# Exploring a nanobody interface on a Rhodobacterales protein

The surface this nanobody covers is a mostly helical patch on a putative DNA-binding protein from Rhodobacterales. Leucines, valines and alanines offer nonpolar places to pack, with charged side chains, mainly acidic, among them.

Target sequence: MDTVDTVVGRRIRARRSALGLSQAELGRAVGVRFQQVQKYESGANRVSASRLWAIAEVLDVHISHFFEGIQAPDSGVIDGSDAPVDRLMFLQDRDSVEMVEIYSSLPPAQKRAVLAFVRTMAVDTQMSGEKVPG

Starting nanobody: EVQLVESGGGLVQPGGSLRLSCTTSTSIAVFRTLGWYRQAPGKQRELVASITRSGSTNYADSMKGRFTISRDNARNTVFLEMNNLTTEDTAVYYCNAEPWRYAADAEDYWGQGTQVTVSS

Here is the predicted structure of the unmutated complex.
């Protein structure tokens, strides 16, 4: 059974080797002796968050690289939670992002008017509001 | 211990070209930034060009278009191509390696310099 420390250590070693760096060279760059790098890479020592940040920068990867594929203990899903599913999905749509950017720059009165208008459109769409004039 | 050794300096006529090389005793992949500085007599040392590990370059305004910095990780070497040289480029040129500053008291590494003289 691999621990998180063991997986992180293996990934440090793999990336260091891909860059052609010795343990001594990595140690010099992050301010530790090569024996400490050996212990990090084997999982014998835990790597502090600040040290791992330095290692990530020196190895030219995002810090998340060392954790990819590791199951997070609480991966952000809690049964019965009010999790904001889809609240940020609009960030994948350029038109939505542009709309938010424009809205953000508006004075408060104009923000309110835009919201009132959009709310009216959303209600009309749901109701298919083709009513006979009367 | 990190050592930087410059080469390629010398005498050249105005309008001429030179290529400076700087070879390091360790992998250049461990440095945050590599660069060339120069110092003319009676003047302060000034940046000529720098290059990051990702290859992003920065040049002093007076060198733009005439000088090109590059790196060769396999040879642990950084280069400075200098074109259209003028007498005002006469200086000692120094190789510089900026380490990551995670170690206490981390200091830049400097070569001993190579003389570039532009004169007729």
């Amino acid at each position: 059974m691999d621990t998180v420390d063991t997986v992180v250590g293996r990934r440090i070693r793999a990336r260091r080797s891909a860059l052609g760096l010795s343990q001594a060279e990595l140690g010099r760059a992050v301010g530790v002796r090569f024996q400490q790098v050996q212990k990090y890479e084997s999982g014998a020592n835990r790597v502090s968050a600040s040290r791992l940040w330095a290692i990530a920068e020196v190895l030219d990867v995002h810090i998340s690289h060392f954790f990819e594929g590791i199951q997070a203990p609480d991966s952000g899903v809690i049964d019965g939670s009010d999790a904001p599913v889809d609240r940020l999905m609009f960030l994948q749509d350029r038109d939505s992002v542009e709309m938010v950017e424009i809205y953000s720059s508006l004075p408060p009165a104009q923000k309110r008017a835009v919201l009132a208008f959009v709310r009216t459109m959303a209600v009309d769409t749901q109701m298919s509001g083709e009513k006979v004039p009367g | 211990e990190v050592q930087l050794v410059e080469s390629g300096g010398g005498l050249v006529q105005p309008g001429g070209s030179l290529r400076l090389s700087c070879t390091t005793s360790t992998s250049i992949a461990v440095f945050r930034t590599l660069g060339w500085y120069r110092q003319a007599p009676g003047k302060q040392r000034e940046l000529v060009a720098s290059i990051t590990r990702s290859g992003s370059t920065n040049y002093a305004d007076s060198m733009k278009g005439r000088f090109t910095i590059s790196r060769d990780n396999a040879r642990n070497t950084v280069f400075l191509e200098m074109n259209n040289l003028t007498t005002e480029d006469t200086a000692v040129y120094y190789c510089n390696a900026e380490p990551w500053r995670y170690a206490a008291d981390a200091e830049d590494y400097w070569g001993q310099g190579t003389q570039v003289t532009v004169s007729s």

Numbering runs sequentially along each chain and follows no antibody scheme. All structures and shifts in binding are computed, and none has been checked by experiment.

At the start, the binder's CDR1 loop hydrogen-bonds to target Glu25 through Thr26 and the backbone of Ser27, while its Val30 rests on target Leu21 and Glu25. In CDR2, Arg53 hydrogen-bonds to the target backbone at Glu57 and Val58. In CDR3, Trp100 lies against those same residues, and Tyr102 meets target Val30, Ala54 and Glu57. Each candidate mutates the best design so far, called the incumbent, and is compared with it.

## 1. Y102K+Y109R

Y102K+Y109R is predicted to weaken binding. Binder Tyr102 packs against target Val30 and Ala54 and hydrogen-bonds to Glu57, whereas binder Tyr109, also in CDR3, only grazes target Arg28. The candidate cannot be placed reliably on the target. Losing the ring at 102 is the likelier cause, though the pair leaves this unresolved.

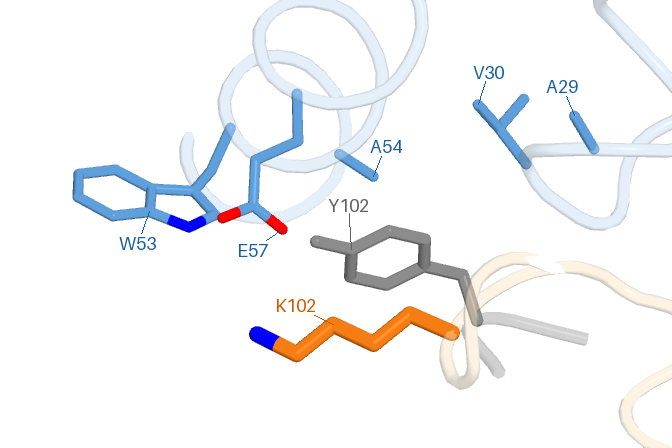
Y102K laid onto the earlier pose, with the old side chain gray, the new one orange, and target residues including Val30, Ala54 and Glu57 blue. Throughout, dashed lines are the polar contacts of just the one model drawn; some don't hold up in repeat predictions, and the text doesn't count them.

## 2. V30I+R53K

With V30I+R53K, predicted binding is about the same. Binder Ile30 keeps valine's contacts with target Leu21 and Glu25 and adds Ala29. Binder Lys53 still reaches the backbone of target Glu57 and touches Asp60, but loses arginine's hydrogen bond and packing with Val58. A gain may be cancelling a loss, and neither mutation is kept.

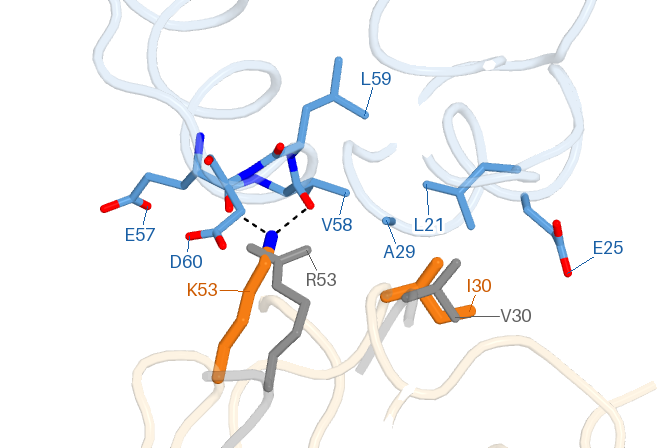
V30I and R53K with target Leu21, Glu25, Ala29, Glu57, Val58 and Asp60.

## 3. A104R

A104R leaves computed binding essentially unchanged. Neither alanine nor arginine makes a lasting target contact from this CDR3 position, so the added charge apparently finds no partner. The starting design remains the incumbent.

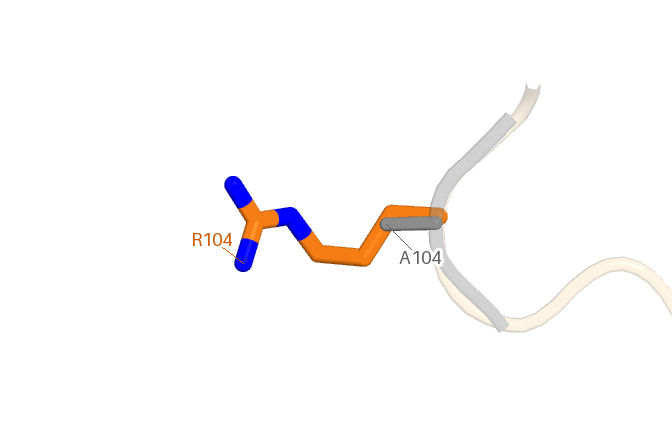
A104R, with no target residue near enough to draw.

## 4. T26S+A29N

Predicted affinity holds level with T26S+A29N, which is set aside. In CDR1, Ser26 touches target Glu25 without threonine's hydrogen bond, and Asn29 trades alanine's faint contact with target Leu21 for faint ones with Leu19 and Val58. Binder Val30 also slips off target Glu25. The hydrogen bond from position 26 seems dispensable here.

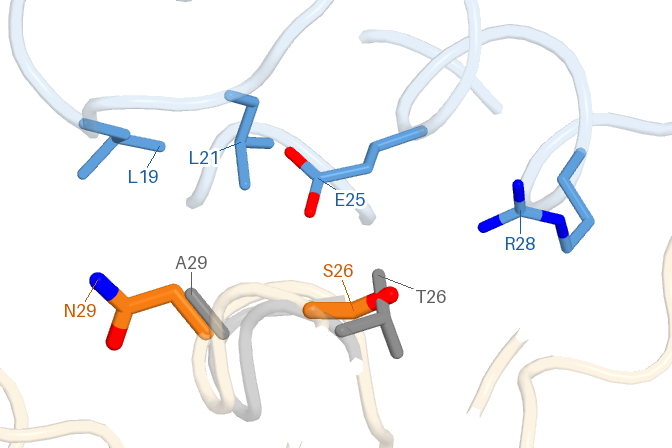
T26S and A29N with target Leu19, Leu21, Glu25 and Arg28.

## 5. A29L+S54G

A29L+S54G is predicted to strengthen binding. Where binder Ala29 only brushes target Leu21, the longer leucine settles against target Leu19, pairing hydrophobic side chains. Position 54 in CDR2 has no stable contact before or after, and binder Arg53 loses its packing with target Val58 and Asp60. Leucine is a plausible source of the gain, but the effects are not separated here. Both mutations pass into the new incumbent.

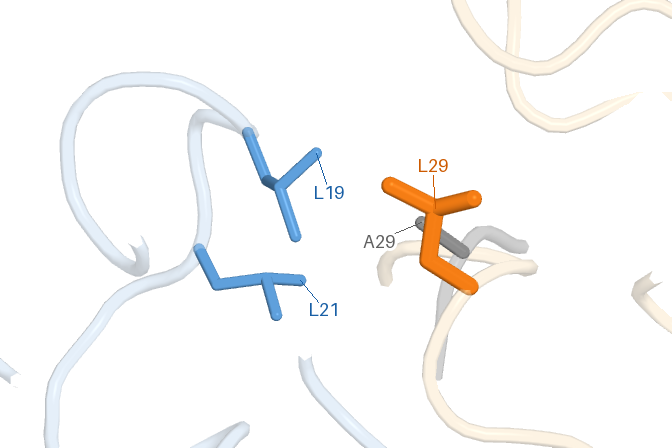
A29L beside target Leu19 and Leu21.

## 6. R53F

Computed binding goes down sharply with R53F. The incumbent's Arg53 donates a hydrogen bond to the backbone of target Val58, while the candidate has no dependable pose. Phenylalanine's side chain cannot make that bond, and a rigid nonpolar ring probably suits the acidic neighborhood of target Glu57 and Asp60 poorly.

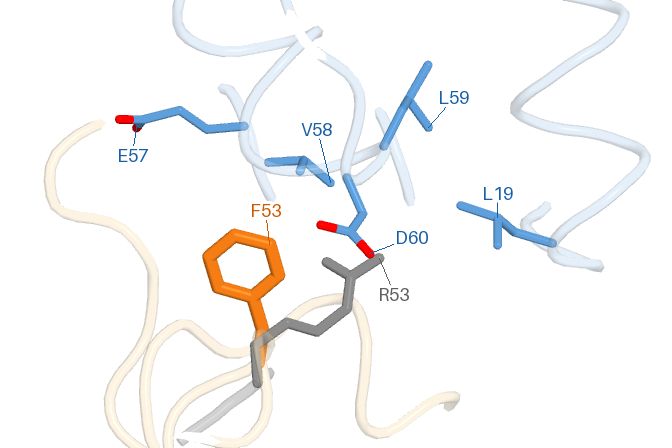
R53F with target Leu19, Glu57, Val58, Leu59 and Asp60.

## 7. Y102F

Y102F makes little difference to predicted binding and is not adopted. Removing the hydroxyl costs the hydrogen bond to target Glu57, but the ring stays on target Val30 and Ala54 and also lies against Trp53, Glu57 and Val58. Binder Arg53 regains its bond to the target Glu57 backbone and its packing with Val58 and Asp60. Either the hydroxyl matters little or these contacts compensate.

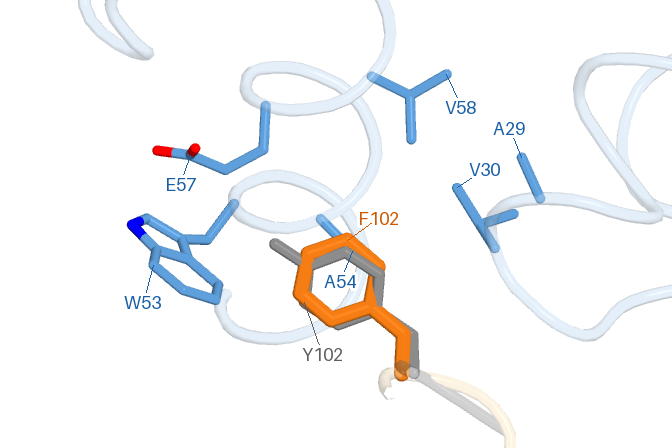
Y102F among target Val30, Trp53, Ala54, Glu57 and Val58.

## 8. Y102H

Predicted affinity decreases with Y102H. Like tyrosine, histidine sits on target Val30 and Ala54 and hydrogen-bonds to Glu57, so the local contacts do not explain the drop. Its smaller, more polar ring may cover this nonpolar spot less well. Elsewhere, the binder's framework residue Val2 loses contact with target Arg28.

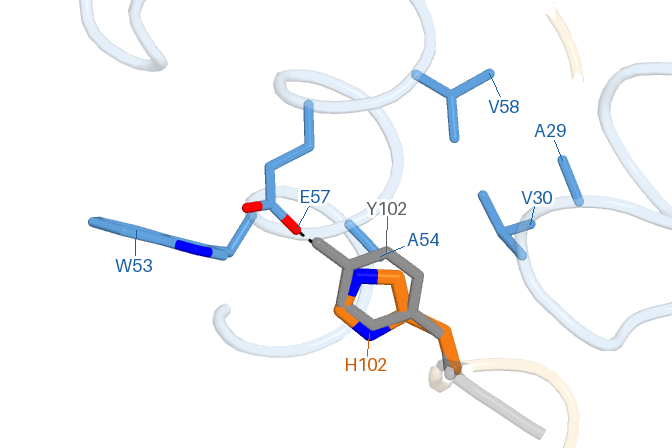
Y102H with target Val30, Trp53, Ala54 and Glu57.

## 9. V30N

V30N is predicted to weaken binding greatly. In the incumbent, binder Val30 nestles against target Leu21, Glu25 and Ala29; with asparagine, no trustworthy arrangement emerges. The side chains are similar in size, which points to polarity: an amide is costly to bury unless it finds hydrogen-bond partners.

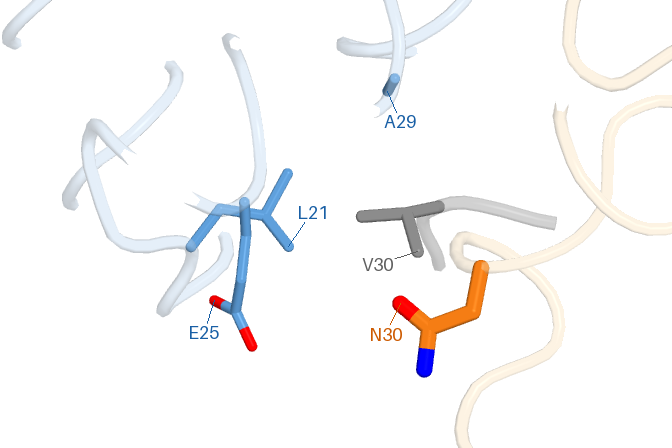
Binder V30N beside target Leu21, Glu25 and Ala29.

## 10. L29N

Predicted binding is weaker with L29N. The mutation removes the leucine that rests on target Leu19, and the binder's placement becomes uncertain. Since binder Gly54 is still present, this supports a contribution from Leu29 itself. Asparagine may have been tolerated in candidate 4 because the alanine it replaced had little contact to lose.

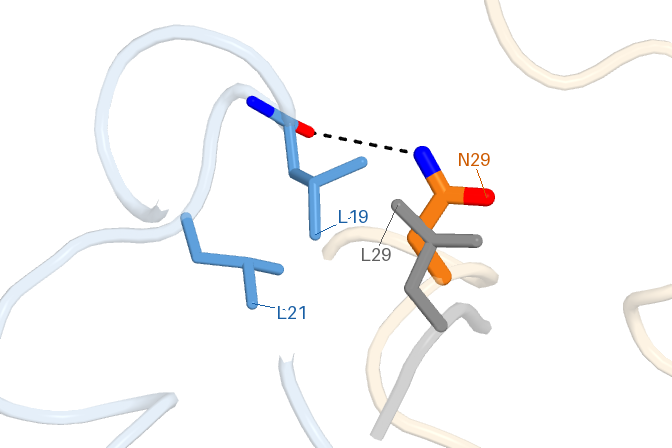
L29N beside target Leu19 and Leu21.

## 11. R53M+Y102N

With R53M+Y102N, predicted affinity decreases steeply. Methionine cannot reproduce arginine's hydrogen bond to the target Val58 backbone, and asparagine lacks the ring that covers target Val30 and Ala54. The modelled complex is too uncertain to show new contacts, and either mutation, or both, could be responsible.

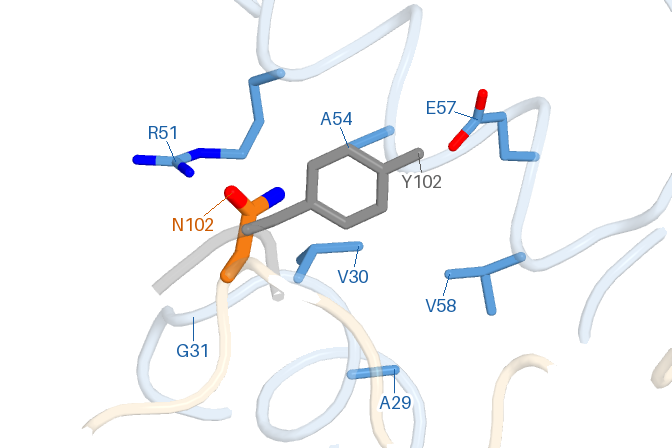
Y102N with target residues including Val30, Ala54 and Glu57.

## 12. T26H+Y102K

T26H+Y102K makes predicted binding much weaker. It replaces both the threonine bonded to target Glu25 and the tyrosine spanning target Val30, Ala54 and Glu57, leaving no convincing pose. Both candidates with lysine at 102 fare poorly, which casts suspicion on it, although each carries a second mutation.

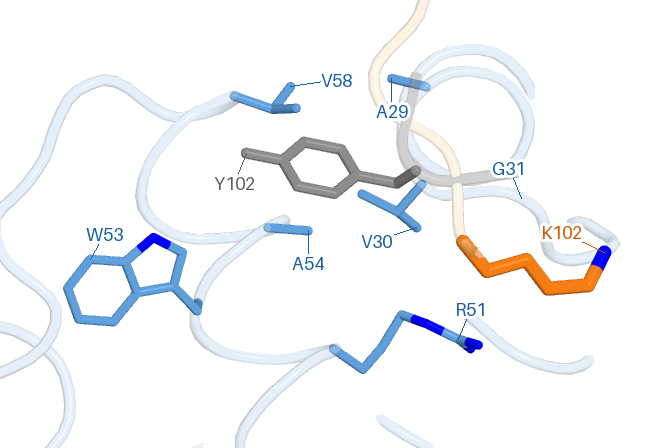
Y102K with target residues including Val30, Trp53 and Ala54.

## 13. V30I

Computed binding goes up with V30I alone. The binder side chain shifts from target Leu21, Glu25 and Ala29 to Glu25, Arg28 and Ala29. Isoleucine stays hydrophobic and adds a carbon, which may fit this helix face more snugly. In candidate 2, R53K may have masked the benefit, though that design also lacked A29L+S54G. Ile30 joins the incumbent.

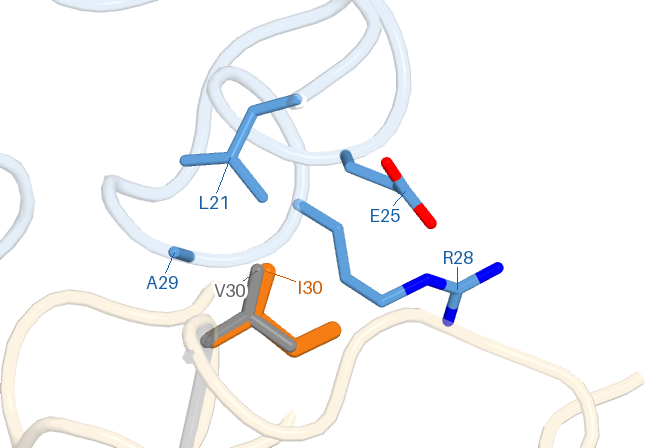
Binder V30I with target Leu21, Glu25, Arg28 and Ala29.

## 14. W100Y

Predicted affinity increases with W100Y, and the mutation is carried forward. Tryptophan and tyrosine both lie against target Glu57 and Val58, so their contacts offer no explanation. Perhaps the smaller aromatic fits more comfortably between CDR3 and this partly charged surface.

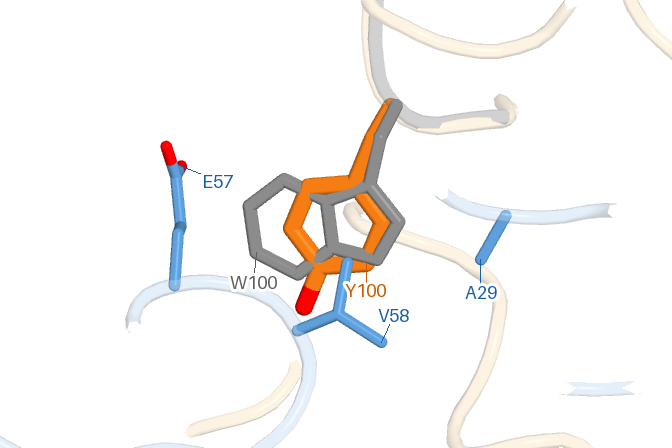
W100Y with target Ala29, Glu57 and Val58.

## 15. Y102I+A104T

Y102I+A104T sends computed binding far down. Binder Ile102 touches target Trp53, Ala54 and Glu57, but loses tyrosine's contact with target Val30 and its hydrogen bond to Glu57. Binder position 104 goes from skimming target Arg28 and Gly31 to skimming Ala29, and binder Ile30 leaves target Arg28. A shorter, branched side chain probably cannot replace the flat ring, though A104T may share the blame.

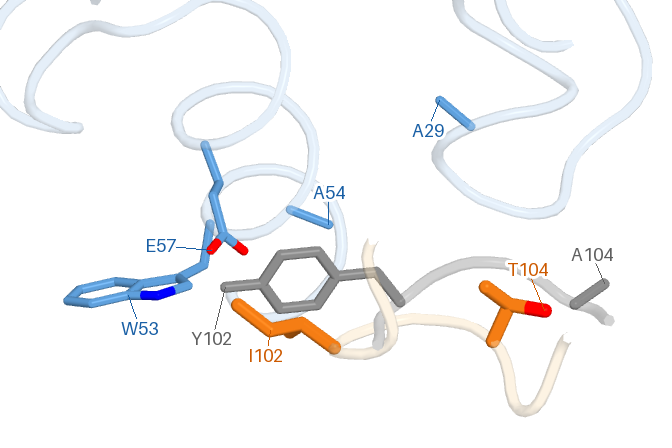
Y102I and A104T with target Ala29, Trp53, Ala54 and Glu57, the old binder laid onto the new pose.

## 16. G54S+A104R

Predicted binding stays about level with G54S+A104R. Restoring binder Ser54 brings no persistent contact. Binder Arg104 replaces alanine's light touch on target Arg28 and Gly31 with a hydrogen bond to the Val32 backbone, and binder Tyr102 gains a backbone-to-backbone bond with target Gly31. These bonds may only repay the cost of displacing water and ordering a flexible side chain. The incumbent stands.

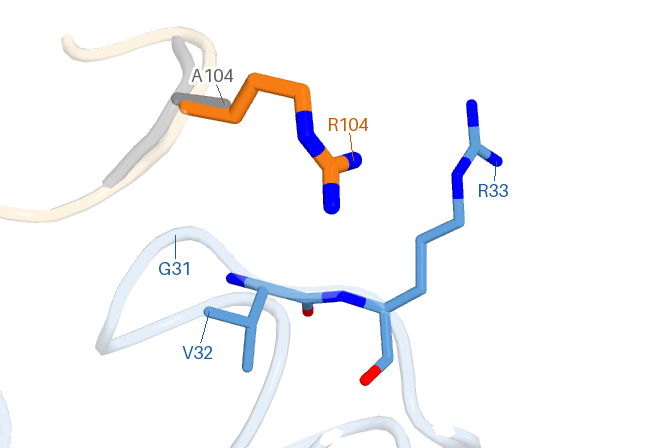
A104R with target Gly31, Val32 and Arg33.

## 17. T33A

T33A has no appreciable effect on computed binding and is not kept. This CDR1 position makes no consistent target contact as threonine or alanine, so trimming it presumably takes little from the interface.

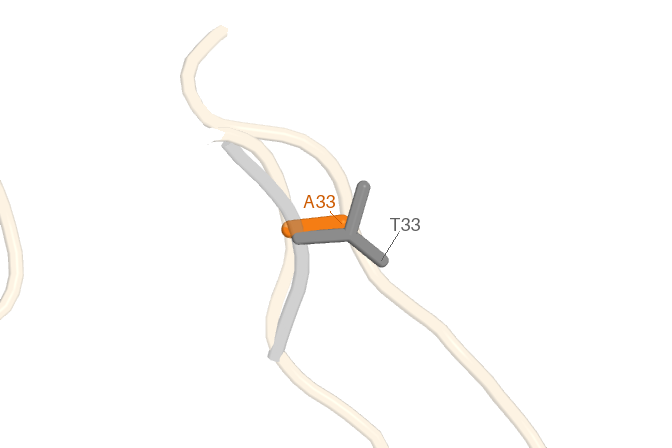
T33A, with no target residue close enough to show.

## What the target wants from a binder

The best design overall is candidate 14, carrying A29L+V30I+S54G+W100Y. Its predicted binding is much stronger than that of the starting nanobody, and its interface is modelled with moderate confidence.

Final nanobody: EVQLVESGGGLVQPGGSLRLSCTTSTSILIFRTLGWYRQAPGKQRELVASITRGGSTNYADSMKGRFTISRDNARNTVFLEMNNLTTEDTAVYYCNAEPYRYAADAEDYWGQGTQVTVSS

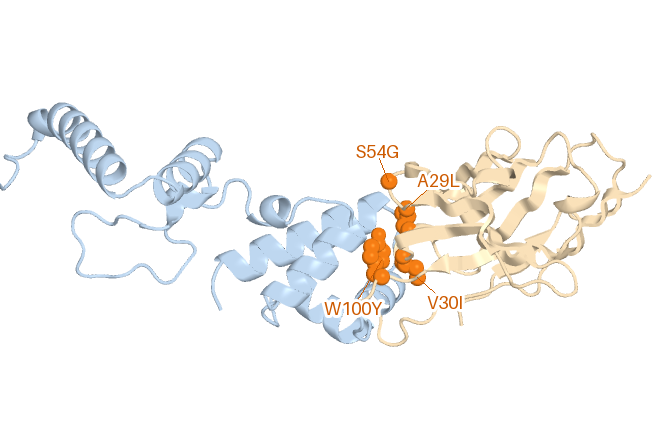
The final complex, with the target pale blue, the binder pale orange and side chains that differ from the start as orange spheres.

In CDR1, the predictions favor sizeable aliphatic side chains: leucine at 29 against target Leu19, and isoleucine at 30 against target Glu25, Arg28 and Ala29. Alongside them, the backbone of binder Ser27 bonds to target Glu25, and framework Val2 rests on target Arg28.

In CDR3 they favor aromatic rings. Tyrosine is preferred to tryptophan at 100, over target Glu57 and Val58, while tyrosine and phenylalanine serve about equally at 102, over target Val30 and Ala54. In CDR2, position 53 appears to need a long, positively charged donor that reaches the target backbone, with arginine the best-supported choice.

The predictions argue against asparagine at binder positions 29 and 30, phenylalanine at 53 and histidine at 102. Methionine at 53 and nonaromatic residues at 102 also look unfavorable, though that evidence comes from paired mutations. Alanine at 33 and arginine at 104 bring no predicted gain, even when the latter adds a hydrogen bond. The favored binder covers the target's nonpolar spots with well-fitted aliphatic and aromatic side chains while keeping Arg53 on the target backbone.